The target was a bacterial M20 peptidase with this sequence: MKKAHFTSIQQLRHRLHREPELSGEEKSTARTIADFFGGLSHFKVLKSLGGHGLALIHESSTAGPTSMVRCELDGLPIAETGSPSYSSQHPGQSHSCGHDGHMAIVAGLGLQLQDSPIQKGRVVLLYQAAEETGEGAEKIINDPKYSKIKSDYAFALHNLPGYERSQIILKKGTFAAASKGIIIGLSGKTSHAAHPEEGISPSITLAKLMVGMEAIPKSLEEFSMITVVHAWMGERSFGTSPGEARLLATLRAYDNPSIQRLSHYIEKLVELLAKEAGLSYTIDYTEEFEATSNEPEAWQIVNEAAKSLKLKTSHIRNPFRWSEDFGRFSAGTKTMMFGLGAGKKQAPLHHGDYDFPDEIMKTGVDLFEKTIRSLHGGS

The starting design was a 66-residue minibinder: SEDEQERNLAQLLVNFFEEGVLSSDILVDQFKPPRKVARKLMRAMRRRGLARSPEGRRLIRRLEAI

Predicted complex (target, then binder):
Amino acid sequence: MKKAHFTSIQQLRHRLHREPELSGEEKSTARTIADFFGGLSHFKVLKSLGGHGLALIHESSTAGPTSMVRCELDGLPIAETGSPSYSSQHPGQSHSCGHDGHMAIVAGLGLQLQDSPIQKGRVVLLYQAAEETGEGAEKIINDPKYSKIKSDYAFALHNLPGYERSQIILKKGTFAAASKGIIIGLSGKTSHAAHPEEGISPSITLAKLMVGMEAIPKSLEEFSMITVVHAWMGERSFGTSPGEARLLATLRAYDNPSIQRLSHYIEKLVELLAKEAGLSYTIDYTEEFEATSNEPEAWQIVNEAAKSLKLKTSHIRNPFRWSEDFGRFSAGTKTMMFGLGAGKKQAPLHHGDYDFPDEIMKTGVDLFEKTIRSLHGGS
Amino acid sequence: SEDEQERNLAQLLVNFFEEGVLSSDILVDQFKPPRKVARKLMRAMRRRGLARSPEGRRLIRRLEAI
Repeated sequence: MKKAHFTSIQQLRHRLHREPELSGEEKSTARTIADFFGGLSHFKVLKSLGGHGLALIHESSTAGPTSMVRCELDGLPIAETGSPSYSSQHPGQSHSCGHDGHMAIVAGLGLQLQDSPIQKGRVVLLYQAAEETGEGAEKIINDPKYSKIKSDYAFALHNLPGYERSQIILKKGTFAAASKGIIIGLSGKTSHAAHPEEGISPSITLAKLMVGMEAIPKSLEEFSMITVVHAWMGERSFGTSPGEARLLATLRAYDNPSIQRLSHYIEKLVELLAKEAGLSYTIDYTEEFEATSNEPEAWQIVNEAAKSLKLKTSHIRNPFRWSEDFGRFSAGTKTMMFGLGAGKKQAPLHHGDYDFPDEIMKTGVDLFEKTIRSLHGGS
Repeated sequence: SEDEQERNLAQLLVNFFEEGVLSSDILVDQFKPPRKVARKLMRAMRRRGLARSPEGRRLIRRLEAI
């Protein structure tokens, strides 16, 4: 990659870092990306995908596959505590997940493809909205314009603090866990605390749910976990036996069938315990992420590209327990996500002092370019 | 697999019984485990020593009747 191209994407990253926008509010970020590509004659812009998302489309007149390279527009509601010269100008908001770095890497790929176009097929650079809430990919897939960017392959990366800078993290099969939030409501009848028999209290059912939910992951041979994150019951009143309760938990598993089985067992437990106590109940799900699983052919393409570039690689045994919105694109598309080491000394993701290290951008661009050239030609 | 699901369910039910989440009556009358699951559940209860208590013996007798 030319020094001038690196300087351009570094300046873009710093501008993006300065101007973070939250999930669903990424209007100015999307405009900045569109403006960056505005001078690149080999790209056409497709705007307003699933909200503020956009795609940059580069195609040859020769038939071939379609490949997507995806990154994310959104920042986080986390106040920046670091003090780089390009620190956030939006109070309480920052790119503390390194999405500014991802956007810059994909822009760097755009500069490479502008200088040396592909020889066959089509490349789509997708800048999706709302990754952090798990809503963005689904909104893009359900957008009528999605048919214009439907791809045979899709590739993405995530920067990973705790790994050596520019190290490539590879995993066959599941890369990142499926997850969702569950919201359990219990409804009974209040009474005077001296006469609990005149009401229907959720108190014992709530306690049994917490115990039972801990038991469910222990009963399964496959990996799963449940983390209770919130519980409440009734009012702050010594005179009143409660008539309402709510329990919130996060569910995680390494694949989509496993998280569905986990959900099924919880729903059955709620049904049985609520019936036993004479309670009505509700169950709702939120912040749903499908598992991000690497398709074998797409995985092999990236692995061979990393070998050809003589990049330092690590093949991890277990998936990451965090979740990633990219996995939703796997329906009808051969998807692959890899990690890009951000440094063993880097702050953790989602911390206010996280700053994506500019020096790893070249490796991200080189690996994406090599992957794309193996499918589409050019140099 | 069907066998993995039966093992998971039996393990879940023994854990619910041991922790006091579901009673013997709910397990038998409301959950109504299939015979294969009931057999696995009884084996798990015996391995954990849960068949030695009066409540555990009652559950075993009820499961044997399935």

The site spanned two helical stretches of the target, with a largely nonpolar patch formed by Val211, Gly212, Ala215, Ile216, Leu269, Leu272 and Leu273. A neighbouring loop carried the acidic Glu221 and Glu222, while the second stretch also presented Arg261, Lys268 and Lys275. The binder met this surface with its first two helices and the loop between them. Residues numbered above 200 always belong to the target.

All structures and outcomes here were computed, and none came from a binding experiment. Each step mutated the template, meaning the best design so far.

## Step 1: Gln11Lys + Val21Tyr

In the starting design, Gln11 in the first helix lay against target Ser219, and Val21 in the loop rested on Val211 and Gly212. The Gln11Lys + Val21Tyr variant showed far poorer predicted binding and was discarded.

No reliable bound structure emerged, so there were no new contacts to inspect. Tyrosine may have been too bulky for the valine's place, but the lysine could also have been responsible.

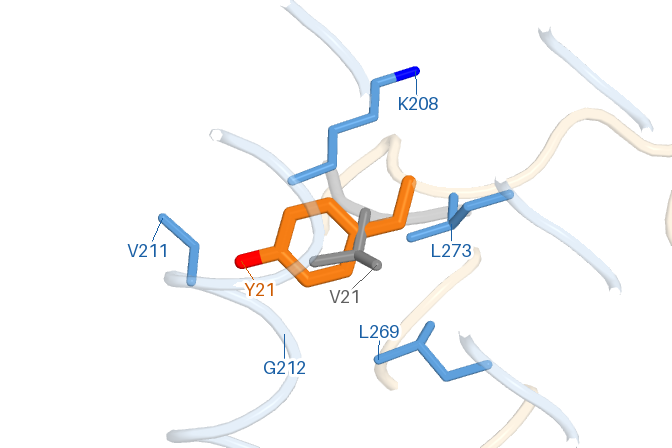
Val21Tyr, with the old side chain in gray, the new one in orange, and target residues including Val211, Gly212 and Leu273 in blue. Each close-up shows one of several predicted models, with close polar atoms joined by dashes; the text counts only contacts that most of the models share.

## Step 2: Arg7Glu

Arg7, in the first helix, formed a salt bridge with target Glu221. When Arg7Glu was made in this binder, predicted binding went down, so the template stayed.

Glu7 found no lasting partner. Binder Asn8 also lost its hydrogen bond to the Glu221 backbone, and Gln11 left Ser219. Reversing the charge probably pushed this part of the helix away from the acidic loop.

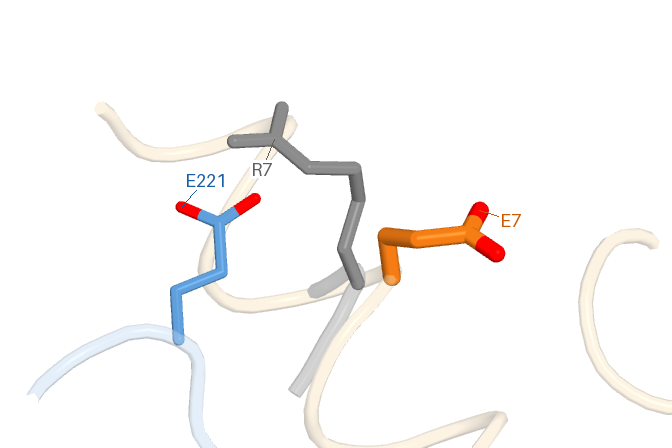
Arg7Glu beside target Glu221.

## Step 3: Arg7Glu + Phe16Ile

The same reversal opposite Glu221 was paired with a mutation of Phe16, a first-helix residue that covered target Gly212, Ala215, Ile216 and Leu269. Compared with the template, Arg7Glu + Phe16Ile was predicted to reduce affinity sharply, and it was dropped.

The binder could not be placed with confidence. Since Arg7Glu alone had cost less, isoleucine probably added to the damage, perhaps because its branched shape could not replace a flat ring.

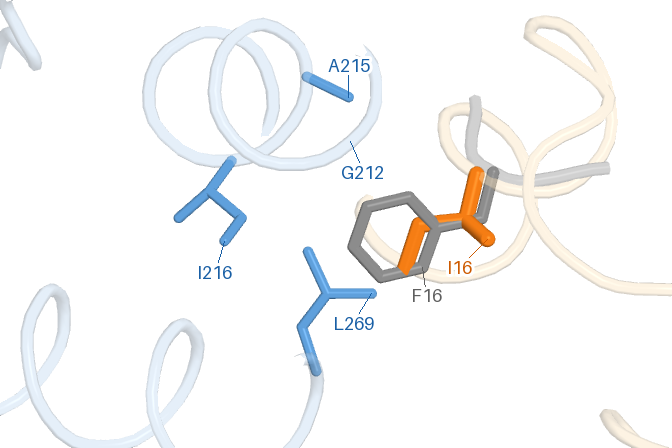
Phe16Ile with target Gly212, Ala215, Ile216 and Leu269.

## Step 4: Phe31Asn

Phe31, in the second helix, leaned on target Lys268 and Leu272. With Phe31Asn introduced, the computed verdict for binding was impairment, and phenylalanine was retained.

Asn31 only grazed those residues. A short polar amide was probably a poor substitute for a ring that could cover both leucine and the hydrocarbon stem of lysine.

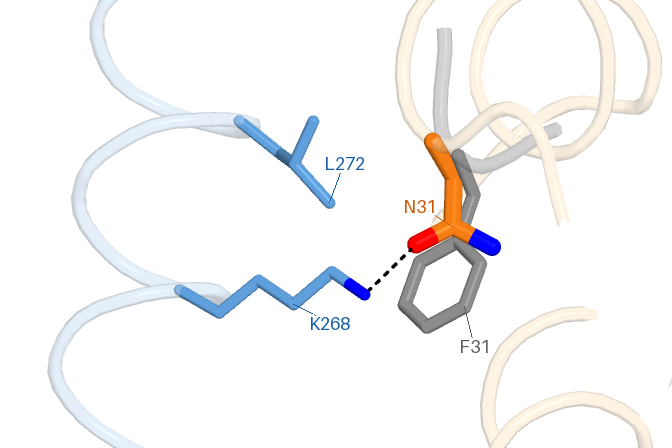
Phe31Asn with target Lys268 and Leu272.

## Step 5: Glu4Arg

Glu4, early in the first helix, held its negative charge close to target Glu221 and Glu222. The Glu4Arg variant showed better predicted binding and became the template.

Arg4 settled against Glu221, and binder Asn8 gained a hydrogen bond to Glu222. No new salt bridge appeared, so the likely benefit was relief of repulsion and a better fit along the acidic loop.

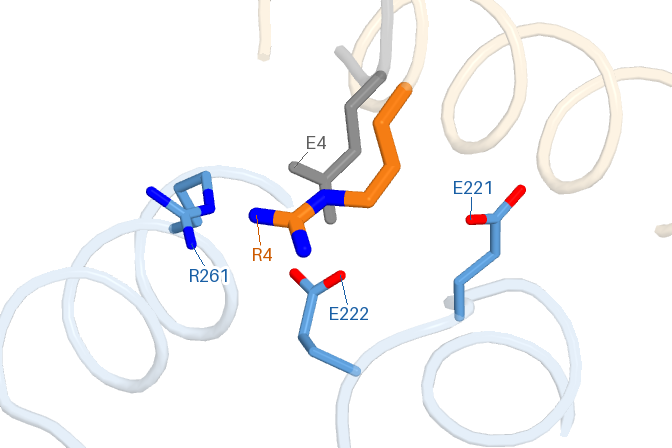
Glu4Arg with target Glu221, Glu222 and Arg261.

## Step 6: Phe16Ala

In the new template, Phe16 still covered target Gly212, Ala215, Ile216 and Leu269. When Phe16Ala was made, modelled binding fell steeply, and the mutation was rejected.

The prediction gave no trustworthy complex. Glycine and alanine leave room on a helix surface for a partner's large side chain, and a lone methyl group presumably could not fill it.

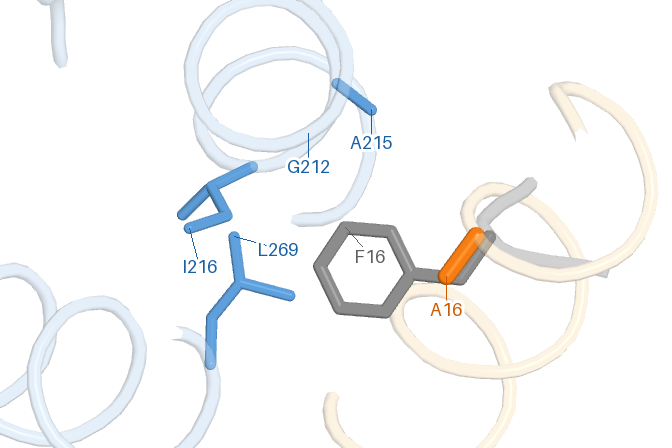
Phe16Ala opposite target Gly212, Ala215, Ile216 and Leu269.

## Step 7: Phe16Tyr + Leu27Ile

Phe16, on the nonpolar patch, was next mutated together with Leu27, a second-helix residue without persistent target contact. Phe16Tyr + Leu27Ile was predicted to enhance affinity over the template, and both mutations were carried forward.

Tyr16 lay against Gly212, Ala215 and Leu269 but no longer Ile216, while Ile27 still lacked a steady partner. An aromatic ring was thus preserved, but the contacts did not explain the gain, and neither mutation could be credited alone.

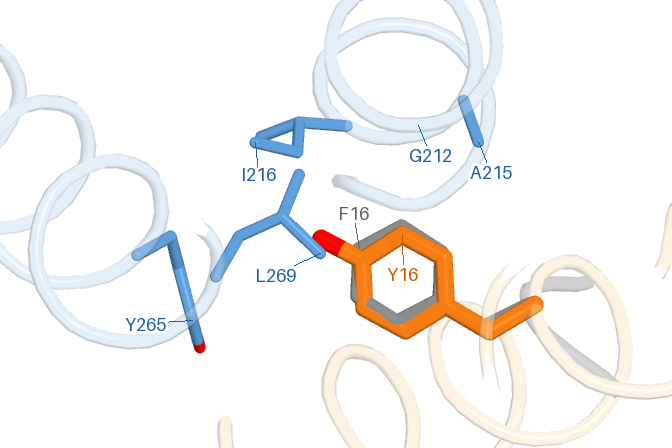
Phe16Tyr with target Gly212, Ala215, Ile216, Tyr265 and Leu269.

## Step 8: Arg7His

Arg7 had kept its salt bridge to target Glu221. Once Arg7His was introduced, the predicted verdict for binding was severe impairment, so arginine stayed.

His7 scarcely reached Glu221, and binder Asn8 lost its hydrogen bonds to Glu222 and the Glu221 backbone. Histidine is shorter and mostly neutral. Together with Arg7Glu, this suggested that a long, positive side chain helped hold the neighbouring polar contacts in place.

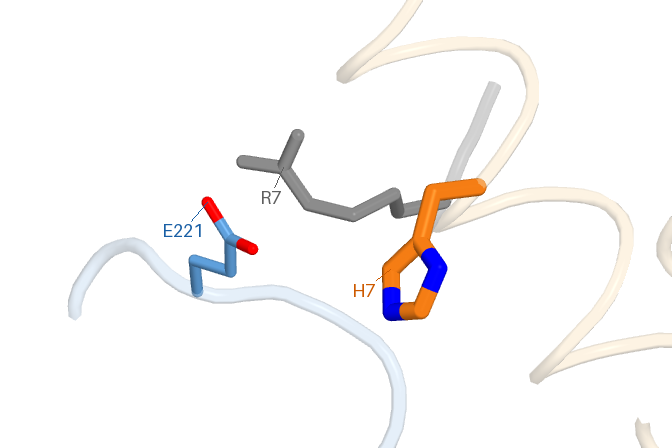
Arg7His beside target Glu221.

## Step 9: Glu19Leu

Glu19, late in the first helix, touched target Val211 and in this template formed a salt bridge with Lys218. The Glu19Leu variant showed stronger computed binding and became the template.

Leu19 kept the Val211 contact without the salt bridge, and binder Tyr16 lost touch with Ala215. A nonpolar neighbour for valine apparently outweighed these losses. Exposed salt bridges often contribute little, because water competes for both charges.

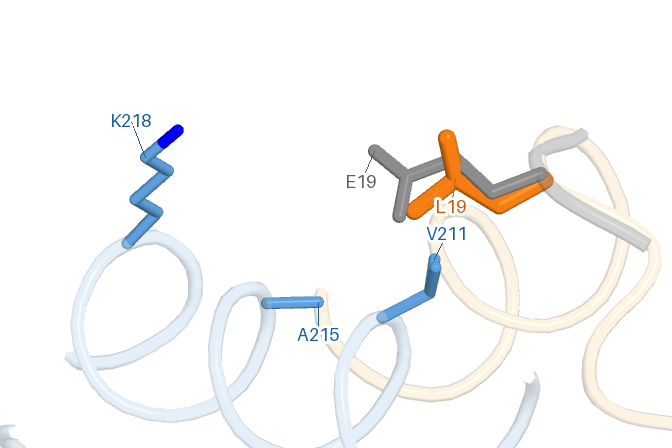
Glu19Leu with target Val211, Ala215 and Lys218.

## Step 10: Val21His + Phe31Val

Val21 now nestled against target Val211, Gly212 and Leu273, while Phe31 remained on Lys268 and Leu272. When Val21His + Phe31Val was made, predicted binding dropped heavily, and neither mutation was kept.

No dependable binding arrangement was found. Histidine may have been too large or polar for the loop position, and valine too small to replace the ring, but their effects could not be separated.

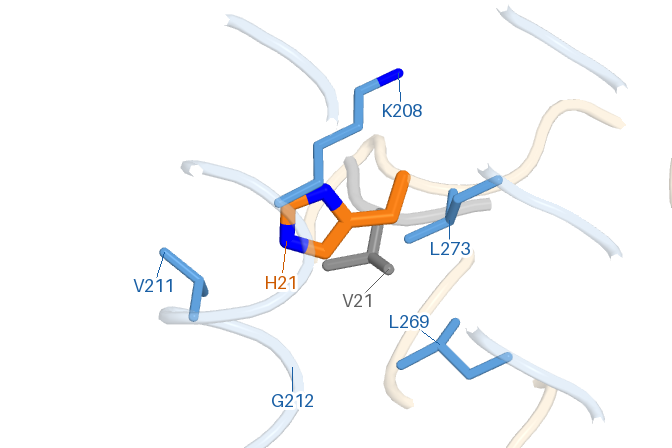
Val21His with target Lys208, Val211, Gly212, Leu269 and Leu273.

## Step 11: Gln30Asp

Gln30, in the second helix, made a hydrogen bond to target Lys275. Compared with the template, Gln30Asp was predicted to leave affinity about the same, and it was not adopted.

Asp30 formed a salt bridge with that lysine. The added attraction may have been offset by the cost of stripping water from a charged group.

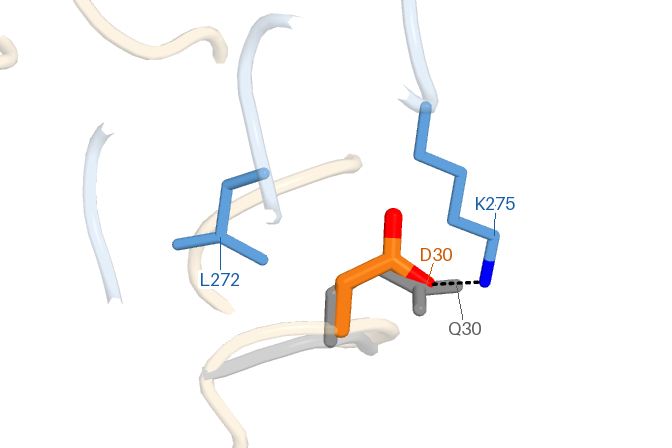
Gln30Asp with target Leu272 and Lys275.

## Step 12: Arg4Tyr + Tyr16Met

Arg4 rested on target Glu221, and Tyr16 on Gly212 and Leu269. With Arg4Tyr + Tyr16Met introduced, the modelled verdict was weaker binding, leaving the template unchanged.

Tyr4 touched Glu221 and Glu222 and hydrogen-bonded to the latter's backbone and side chain. Met16 reached Gly212, Ile216 and Leu269, and binder Leu22 also met Leu269. However, Gln5 lost its hydrogen bond and packing with target Arg261, and Asn8 its bond to Glu222. Those losses, or the missing charge at position 4 or ring at 16, may have outweighed the new contacts.

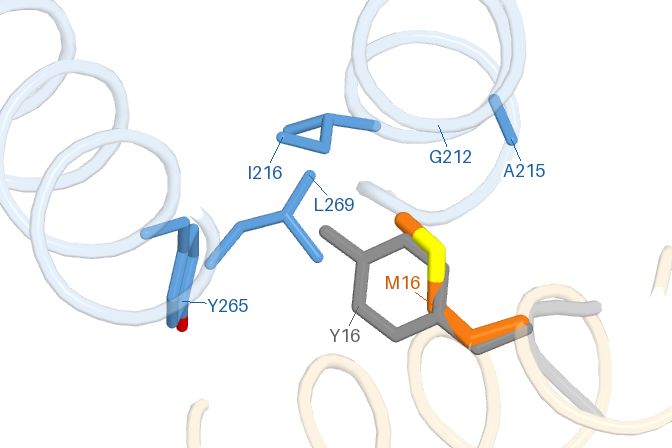
Tyr16Met with target Gly212, Ala215, Ile216, Tyr265 and Leu269.

## Step 13: Ile26Lys

Ile26, in the second helix, sat against target Leu272 and Glu276. The Ile26Lys variant showed poorer predicted binding and was set aside.

Lys26 left Leu272 and merely brushed Glu276, forming no salt bridge. Binder Gln30 lost its hydrogen bond to Lys275 and gained a backbone one to Lys268. A nearby opposite charge apparently could not repay the lost nonpolar packing.

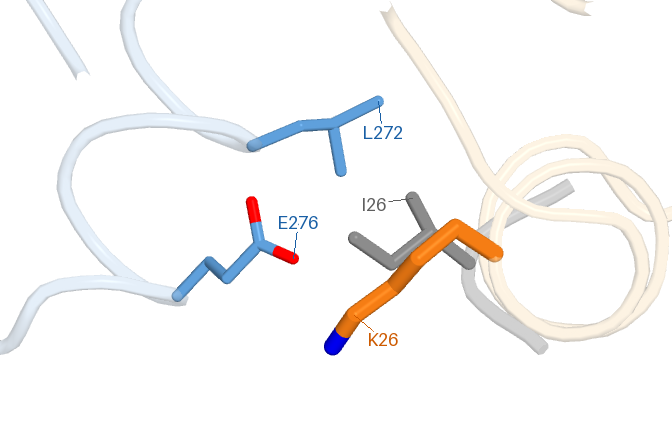
Ile26Lys with target Leu272 and Glu276.

## Step 14: Gln30Ile + Phe31Ala

In the template, Gln30 hydrogen-bonded to target Lys275, and Phe31 covered Lys268 and Leu272. When Gln30Ile + Phe31Ala was made, expected binding went far down, and the pair was rejected.

Ile30 lay against Leu272 and Lys275, but Ala31 hardly reached Leu272. Farther away, Gln5 lost its hydrogen bond to target Arg261, and Arg4 came close to that like charge. Losing the ring plausibly hurt, as with Phe31Asn, although the lost polar group at position 30 may also have mattered.

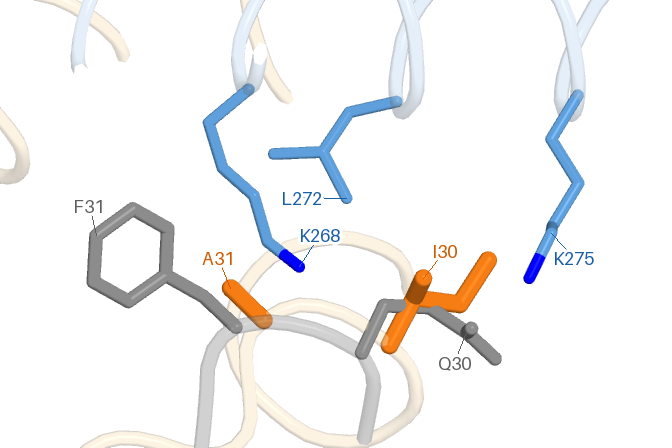
Gln30Ile + Phe31Ala with target Lys268, Leu272 and Lys275.

## The final design

The best design carried Glu4Arg + Phe16Tyr + Glu19Leu + Leu27Ile. It had a confidently modelled interface and was predicted to bind far better than the start.

Its sequence was: SEDRQERNLAQLLVNYFELGVLSSDIIVDQFKPPRKVARKLMRAMRRRGLARSPEGRRLIRRLEAI

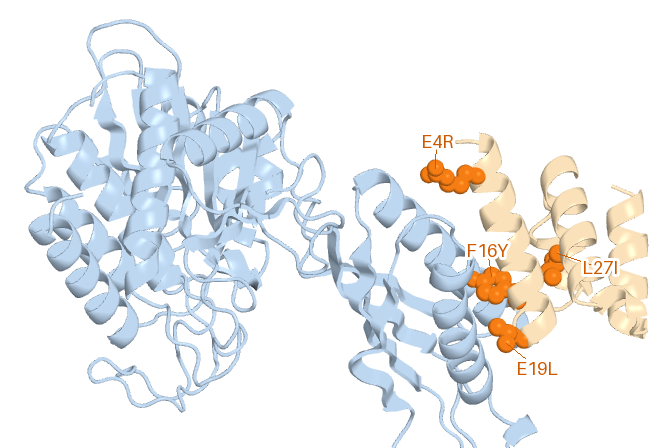
The final complex, with the target in pale blue, the binder in pale orange and the side chains that differ from the start as orange spheres.

Opposite the target's acidic loop, the predictions favored arginine at binder positions 4 and 7, with Asn8 supplying hydrogen bonds. Glutamate at either position, or histidine at 7, fared worse. Gln5, Leu12, Asn15 and Leu22 also lined the interface but, like Asn8, were never varied.

Over the nonpolar patch, the predictions favored an aromatic ring at 16, leucine at 19, isoleucine at 26 and phenylalanine at 31. Valine remained the safest choice at 21, though its replacements were tried only alongside other mutations. Position 30 accepted glutamine or aspartate as a partner for target Lys275. The changes to avoid were shrinking the rings at 16 and 31, and trading nonpolar contact with target Leu272 for a polar or charged side chain.